# Substitutions in a minibinder against RimM

The target is the PRC barrel domain of ribosome maturation factor RimM from *Saccharophagus degradans*.

Target sequence: DDDFYWHQLEGLRVVTIYEGNTQDLGVVSKVMATGANDVLEVKPDAQSIDDRDRLVPYVLDLYVKKVDLSAECITVDWDPEF

Starting binder: GNLVRIFINFGYNKADFPKELQDGGPQRVILAYSKDEEKNLEKALKHAAKFLKSQGVKPEDVDRVEIYINGEEVDDPEIRKYLKKLLQ

Computed backbone of the complex, before any changes:
């Protein structure tokens, strides 16, 4: 019921809630198709916790907890050290 | 059963997603990480095990899982042993 086109995901902020902590990983710059799960390329910016690029598997329920287009935010459960 | 593939990339950009492995085969996941550090392998395998459980993979099926690290297929008995342990 959350069918999103890739261009809708590009530019959304990615926030992880991991072990009770909310941390800003940056924004989606690209969605990569793999034939199974897509992968979000997350680029850092001035608001994110660090300057690292991250790749987050786009797997609903397991890693991606919520996609909120109104808030322009994707909430994930992803270890920020990765 | 279906063939399940996991791709683990350490160090951004050098571990390409091989196009020949991007075909619409069975279940697969791509786990990629910003740092190329050996200590992250254990965490990557815990992520992979969570995915394998979600796909119904049993410990006895781990030998049929294809595992790629930084774009190269890995057939390491210690990695498979650890995954089997995590799936218990």
């Amino acid at each position: 019921d959350d069918d999103f086109y890739w261009h809708q995901l590009e530019g959304l902020r990615v926030v992880t809630i991991y072990e009770g902590n909310t941390q800003d990983l940056g924004v989606v710059s690209k969605v990569m198709a793999t034939g199974a799960n897509d992968v979000l390329e997350v680029k850092p910016d001035a608001q994110s916790i660090d300057d690292r690029d991250r790749l987050v598997p786009y797997v609903l329920d397991l890693y991606v907890k919520k996609v909120d287009l109104s808030a322009e935010c994707i909430t994930v459960d992803w270890d920020p050290e990765f | 059963g279906n063939l399940v593939r996991i791709f683990i990339n350490f160090g951004y950009n050098k571990a390409d997603f091989p196009k020949e492995l991007q075909d619409g085969g069975p279940q697969r996941v791509i786990l990629a990480y910003s740092k190329d550090e050996e200590k992250n392998l254990e965490k990557a395998l815990k992520h992979a095990a969570k995915f394998l459980k979600s796909q119904g993979v049993k410990p006895e099926d781990v030998d049929r899982v294809e595992i790629y690290i930084n774009g190269e297929e890995v057939d390491d008995p210690e990695i498979r042993k650890y995954l089997k342990k995590l799936l218990q």

Every structure and outcome here is a model's prediction, not a laboratory measurement.

## Round 1: A to G at position 32, F to R at position 51

Q: What do a strand glycine and a helix arginine do for the binder?

A: Computed binding drops sharply, leaving no reliable placement. Binder A32 originally touches target L55, and binder F51 meets target L62. Losing nonpolar contact may be responsible, though the two effects can't be separated.

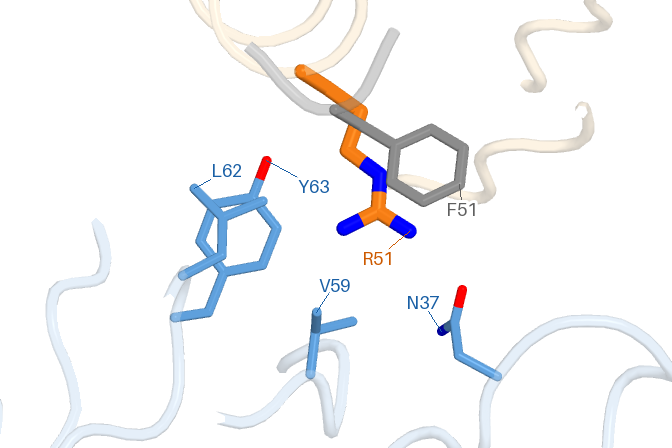
F to R at position 51 near target N37, V59, L62 and Y63, with the old side chain gray, the new orange and target residues blue. Throughout, dashed lines are the polar contacts of just the one model drawn; some don't hold up in repeat predictions, and the text doesn't count them.

## Round 2: G to Q at position 24

Q: Does giving this loop glycine a side chain matter?

A: Computed binding holds about level. Glycine only grazes target G35, and glutamine finds no lasting partner. The starting binder remains the working design.

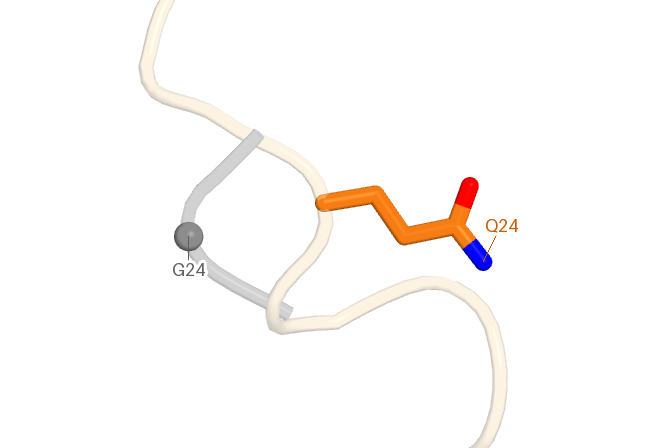
G to Q at position 24, with the old binder overlaid on the new pose and no target residue near enough to draw.

## Round 3: K to L at position 35, K to G at position 43

Q: What if two lysines give up their charge?

A: Computed binding falls steeply, and the complex becomes uncertain. Binder K35 sits against the similarly charged target R52, while binder K43 forms a salt bridge with target D79 and touches F82. Losing the bridge, or putting flexible glycine in a helix, may outweigh any relief from repulsion.

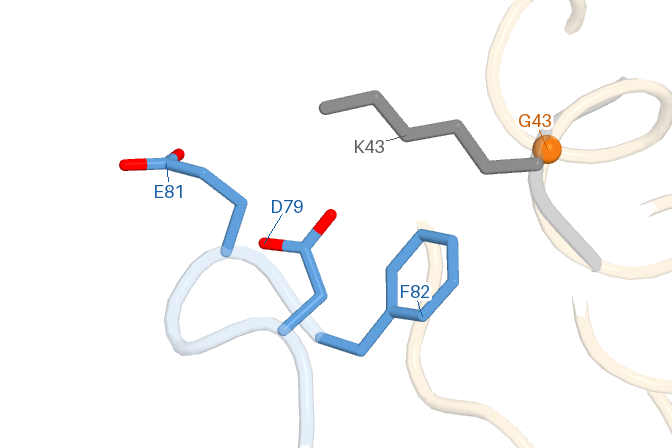
K to G at position 43, overlaid on the earlier pose beside target D79, E81 and F82.

## Round 4: H to I at position 47

Q: How does isoleucine compare with histidine on the first helix?

A: Computed binding goes up strongly, giving a new working design. As the binder shifts, I47 keeps the backbone hydrogen bond to target Y63 and the contacts with W78 and F82, and now also nestles against Y63. This aromatic patch seems to suit a compact, nonpolar side chain. Binder A44 also reaches target F82.

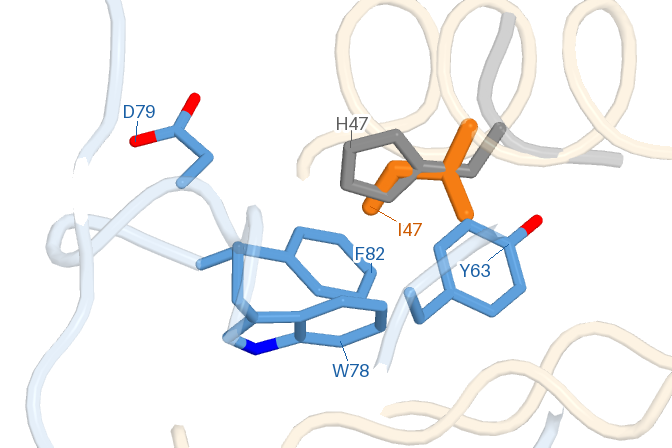
H to I at position 47 among target Y63, W78, D79 and F82.

## Round 5: V to T at position 29, Y to A at position 33

Q: What comes of adding a strand hydroxyl while removing a loop ring?

A: Computed binding rises, and both substitutions carry forward. Threonine touches target A36 as valine does. Binder Y33 lies against target V39 and L55, whereas alanine just brushes L55 and F82. Elsewhere, binder K35 gains a salt bridge to target E41, and binder K14 no longer sits near the positive target K30. Better charge pairing may contribute, but neither substitution earns the credit alone.

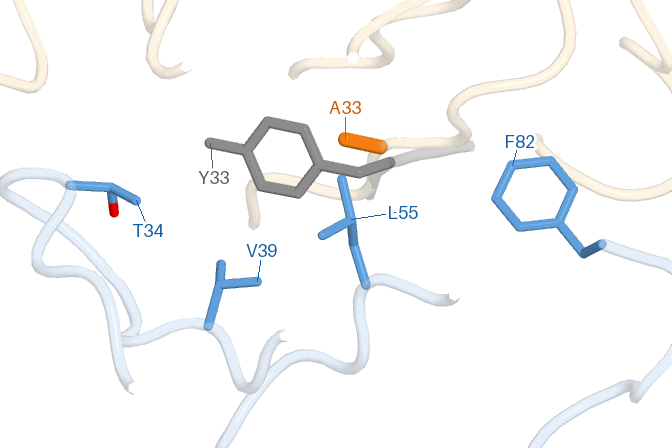
Y to A at position 33 with target T34, V39, L55 and F82.

## Round 6: K to Y at position 50

Q: What happens when this helix lysine becomes tyrosine?

A: Computed binding goes down. Although near the positive target K65, lysine forms a salt bridge with target D77, leans on L62 and hydrogen-bonds to its backbone. Tyrosine touches target V59 and L62 in a shifted pose, which apparently fails to replace those polar links.

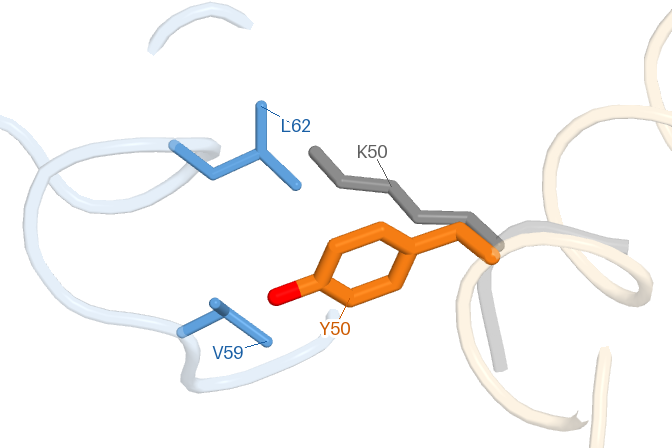
K to Y at position 50 near target V59 and L62, with the old binder overlaid on the new pose.

## Round 7: T to I at position 29

Q: How does a larger, nonpolar residue fare on the second strand?

A: It lowers computed binding. Position 29 leaves target A36 for P57 and Y63, and the binder moves, separating its F10 from target F82 and its I30 from target N37. The rearrangement may cost more than it returns.

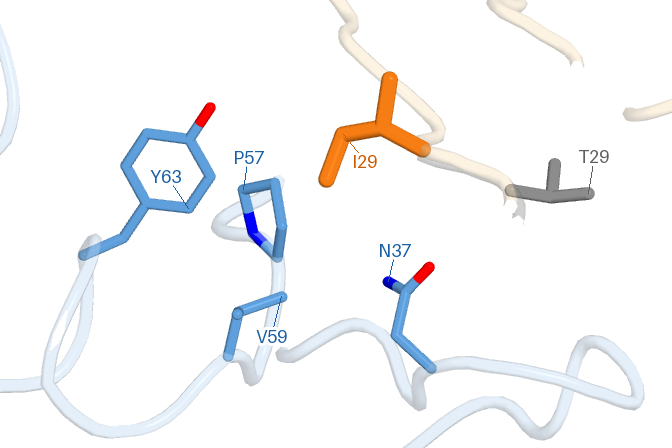
T to I at position 29 near target N37, P57, V59 and Y63, with the old binder overlaid on the new pose.

## Round 8: A to Y at position 44, K to V at position 50

Q: What if one helix residue grows while another shrinks?

A: Computed binding plunges, with no dependable pose. Binder A44 already touches target F82, so tyrosine may crowd it, and valine cannot keep lysine's salt bridge to target D77. Either could be responsible.

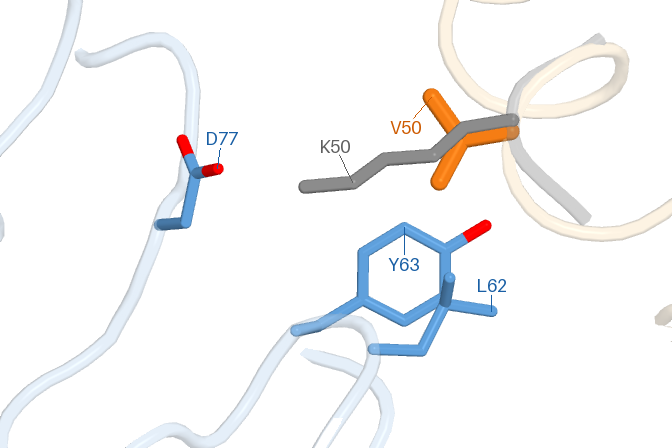
K to V at position 50, overlaid on the earlier pose beside target L62, Y63 and D77.

## Round 9: T to L at position 29

Q: What does leucine, which branches farther from the backbone, do here?

A: Computed binding declines relative to the working design. Leucine trades target A36 for P57, and the shifted binder's I30 loses its side contact with target Y63. As with isoleucine, reaching toward P57 comes with a seemingly poorer fit.

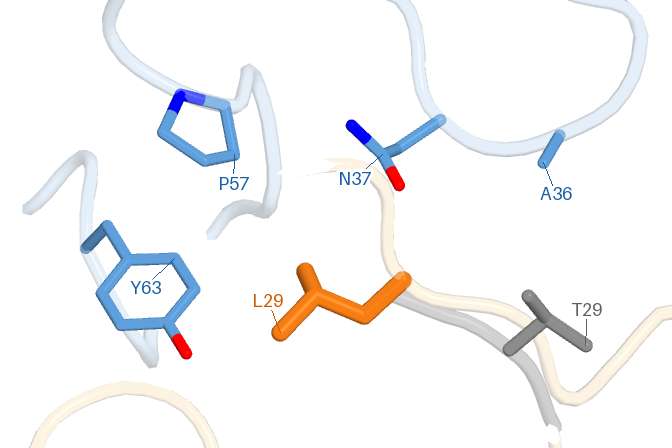
T to L at position 29 with target A36, N37, P57 and Y63.

## Round 10: F to V at position 51

Q: Can valine stand in for the helix phenylalanine?

A: Computed binding goes down a long way. Phenylalanine rests on target L62, while valine meets V59 in an altered pose. Both are nonpolar, so the ring's size and shape probably matter.

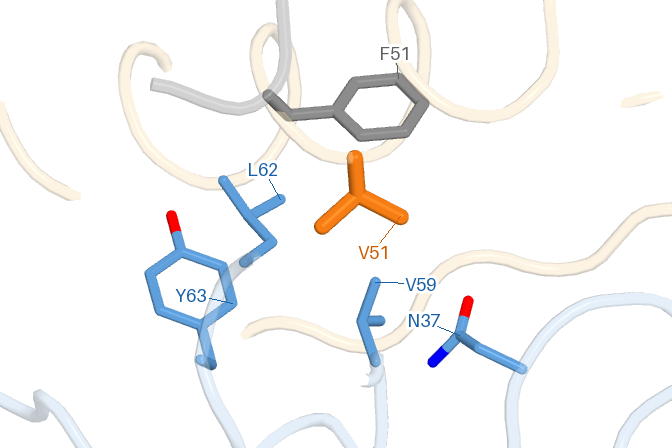
F to V at position 51 with target N37, V59, L62 and Y63.

## Round 11: I to F at position 47

Q: How does the target's aromatic patch respond to another ring?

A: The result is a large fall in computed binding. Phenylalanine retains isoleucine's partners and adds target D79, while binder F10 loses target F82. These similar contacts don't explain so large a drop, though the ring may fit awkwardly.

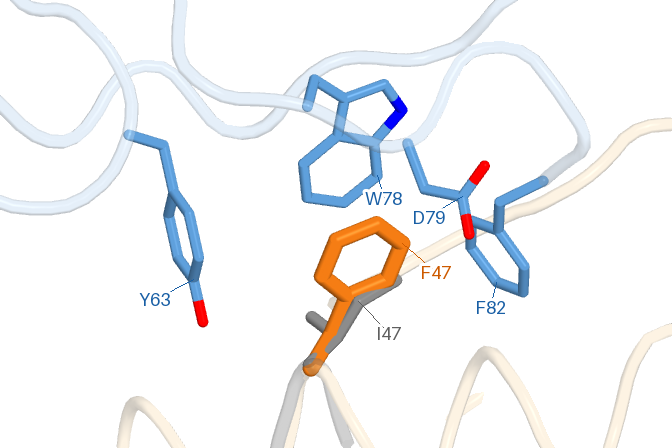
I to F at position 47 among target Y63, W78, D79 and F82.

## Round 12: A to L at position 44, F to S at position 51

Q: What follows from pairing leucine and serine on the helix?

A: Computed binding drops heavily, and no clear arrangement emerges. Serine removes the ring that meets target L62, and leucine adds bulk beside target F82. Round 10 suggests that losing the ring could suffice, leaving leucine's effect unknown.

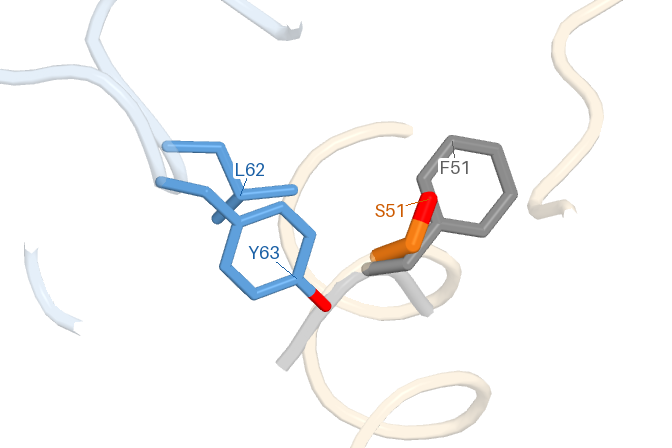
F to S at position 51 with target L62 and Y63.

## Round 13: S to A at position 34

Q: Does removing a loop hydroxyl change anything?

A: Computed binding falls sharply. Both residues touch target F82, so the local contact offers no explanation. The effect may be indirect, since binder K35 loses its salt bridge to target E41, among other changes.

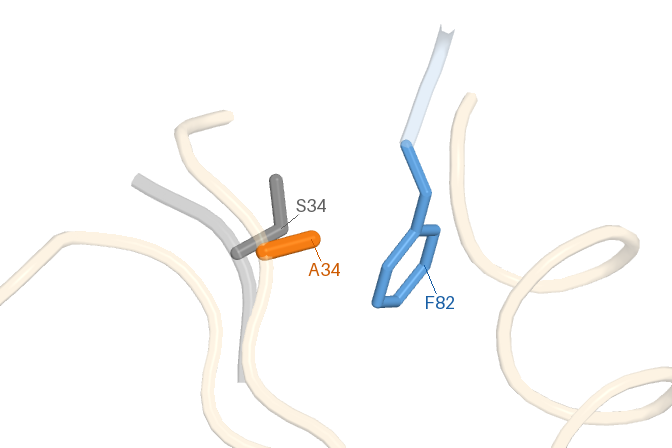
S to A at position 34 beside target F82.

## Round 14: K to F at position 50

Q: How does a wholly nonpolar ring compare with lysine?

A: It sends computed binding far down, and the binder can't be placed with confidence. Phenylalanine's side chain can neither pair with target D77 nor hydrogen-bond to the L62 backbone, which plausibly contributes.

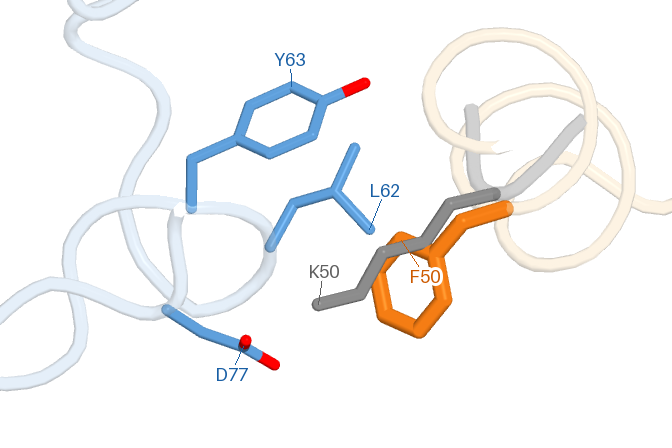
K to F at position 50, overlaid on the earlier pose beside target L62, Y63 and D77.

## Round 15: F to V at position 17

Q: What if a loop phenylalanine shrinks to valine?

A: Computed binding is essentially unchanged, and the working design keeps F17. The ring lies against target T34, while valine touches G35 and makes a backbone-to-backbone hydrogen bond with T34. It looks like an even trade.

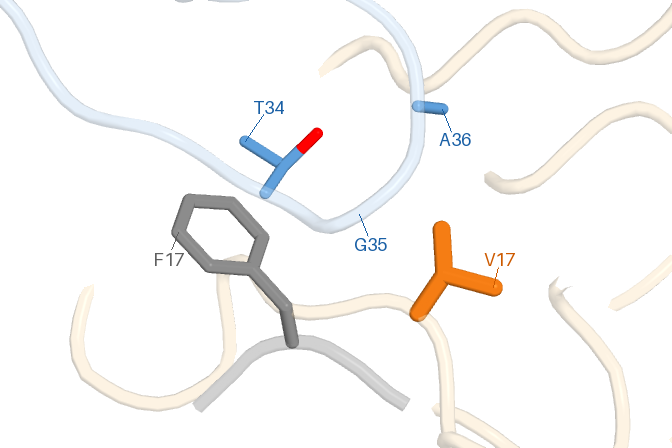
F to V at position 17 near target T34, G35 and A36, with the old binder overlaid on the new pose.

## Round 16: A to K at position 33

Q: What does a positive charge do in this loop?

A: Computed binding decreases. Alanine only skims target L55 and F82. Lysine forms a salt bridge with target D53 but also approaches the target's positive K43, and the pose changes. Repulsion or repositioning may outweigh the bridge.

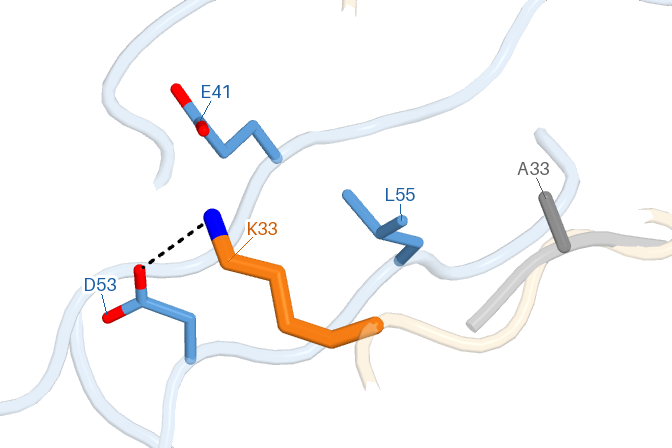
A to K at position 33 near target E41, D53 and L55, with the old binder overlaid on the new pose.

## Round 17: R to L at position 28

Q: What happens when a strand arginine becomes leucine?

A: Computed binding goes up, and L28 joins the working design. Arginine has no consistent partner, whereas leucine settles against target Y63, whose ring offers a nonpolar face. The binder also shifts, letting its Y12 hydrogen-bond to target E41 and D53, so part of the gain may arise there.

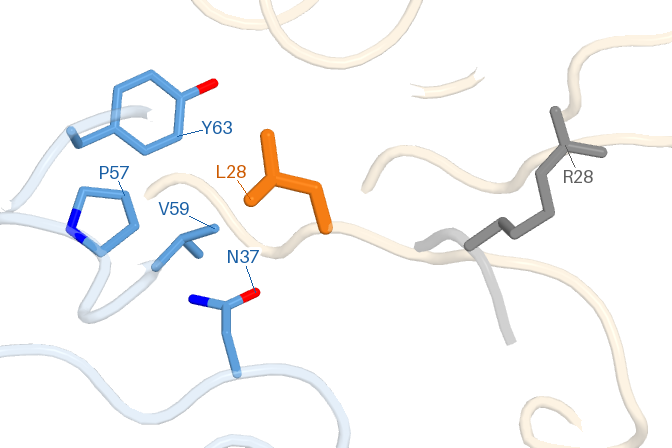
R to L at position 28 near target N37, P57, V59 and Y63, with the old binder overlaid on the new pose.

## Round 18: T to Y at position 29, K to L at position 50

Q: How do a strand tyrosine and a helix leucine fare together?

A: Computed binding stays about the same, and neither is kept. Tyrosine preserves threonine's contact with target T34 and backbone hydrogen bond to N37, but loses the hydrogen bond to T34. Leucine gives up lysine's polar links, escapes the like charge of target K65, and touches L62 and Y63. Gains and losses may cancel.

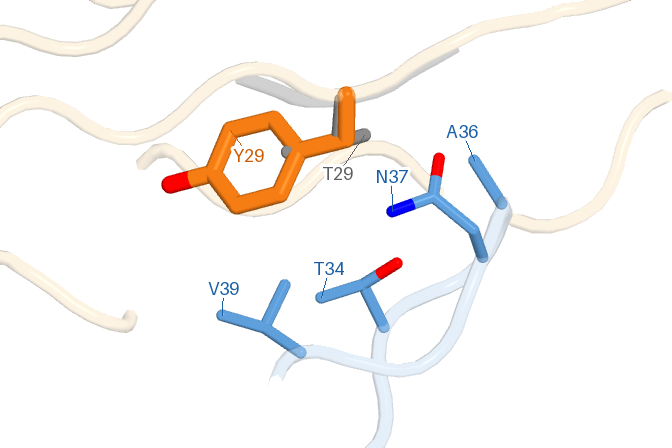
T to Y at position 29 with target T34, A36, N37 and V39.

## What this target wants from a binder

The best design overall comes from round 17, with computed binding far above the start. It carries R to L at position 28, V to T at position 29, Y to A at position 33 and H to I at position 47.

Final binder: GNLVRIFINFGYNKADFPKELQDGGPQLTILAASKDEEKNLEKALKIAAKFLKSQGVKPEDVDRVEIYINGEEVDDPEIRKYLKKLLQ

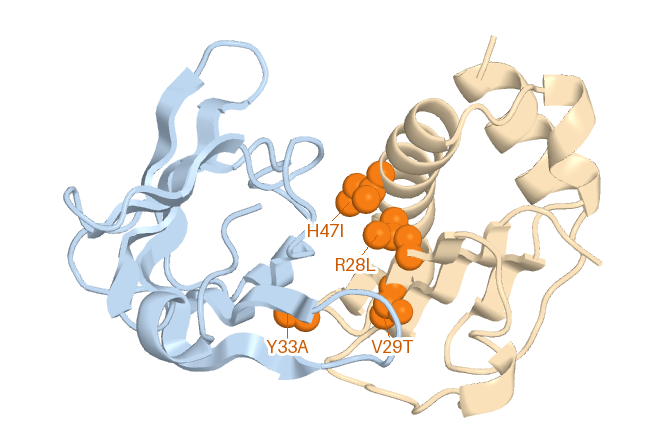
The final complex, with the target pale blue, the binder pale orange and side chains that differ from the start as orange spheres.

The predictions favor well-fitted nonpolar side chains against target L62, Y63, W78 and F82. On the binder, that means isoleucine at 47 among the aromatics, phenylalanine at 51 against target L62, and leucine at 28 against target Y63.

Polar contacts complete the modelled interface. Binder K43 pairs with target D79 and binder K50 with target D77, while binder Y12 hydrogen-bonds to target E41 and D53, and binder T29 to target T34 and N37. Serine is favored over alanine at binder position 34. The support for binder T29 and A33 over the starting residues, and for keeping K43 and a small A44, comes only from paired substitutions.

The predictions argue against rings at binder positions 47 and 50, losing the ring at 51, lysine at 33, and isoleucine or leucine at 29. These preferences may depend on context: with binder L28 present, tyrosine at 29 and leucine at 50 are tolerated together, so the salt bridge to target D77 is not always required.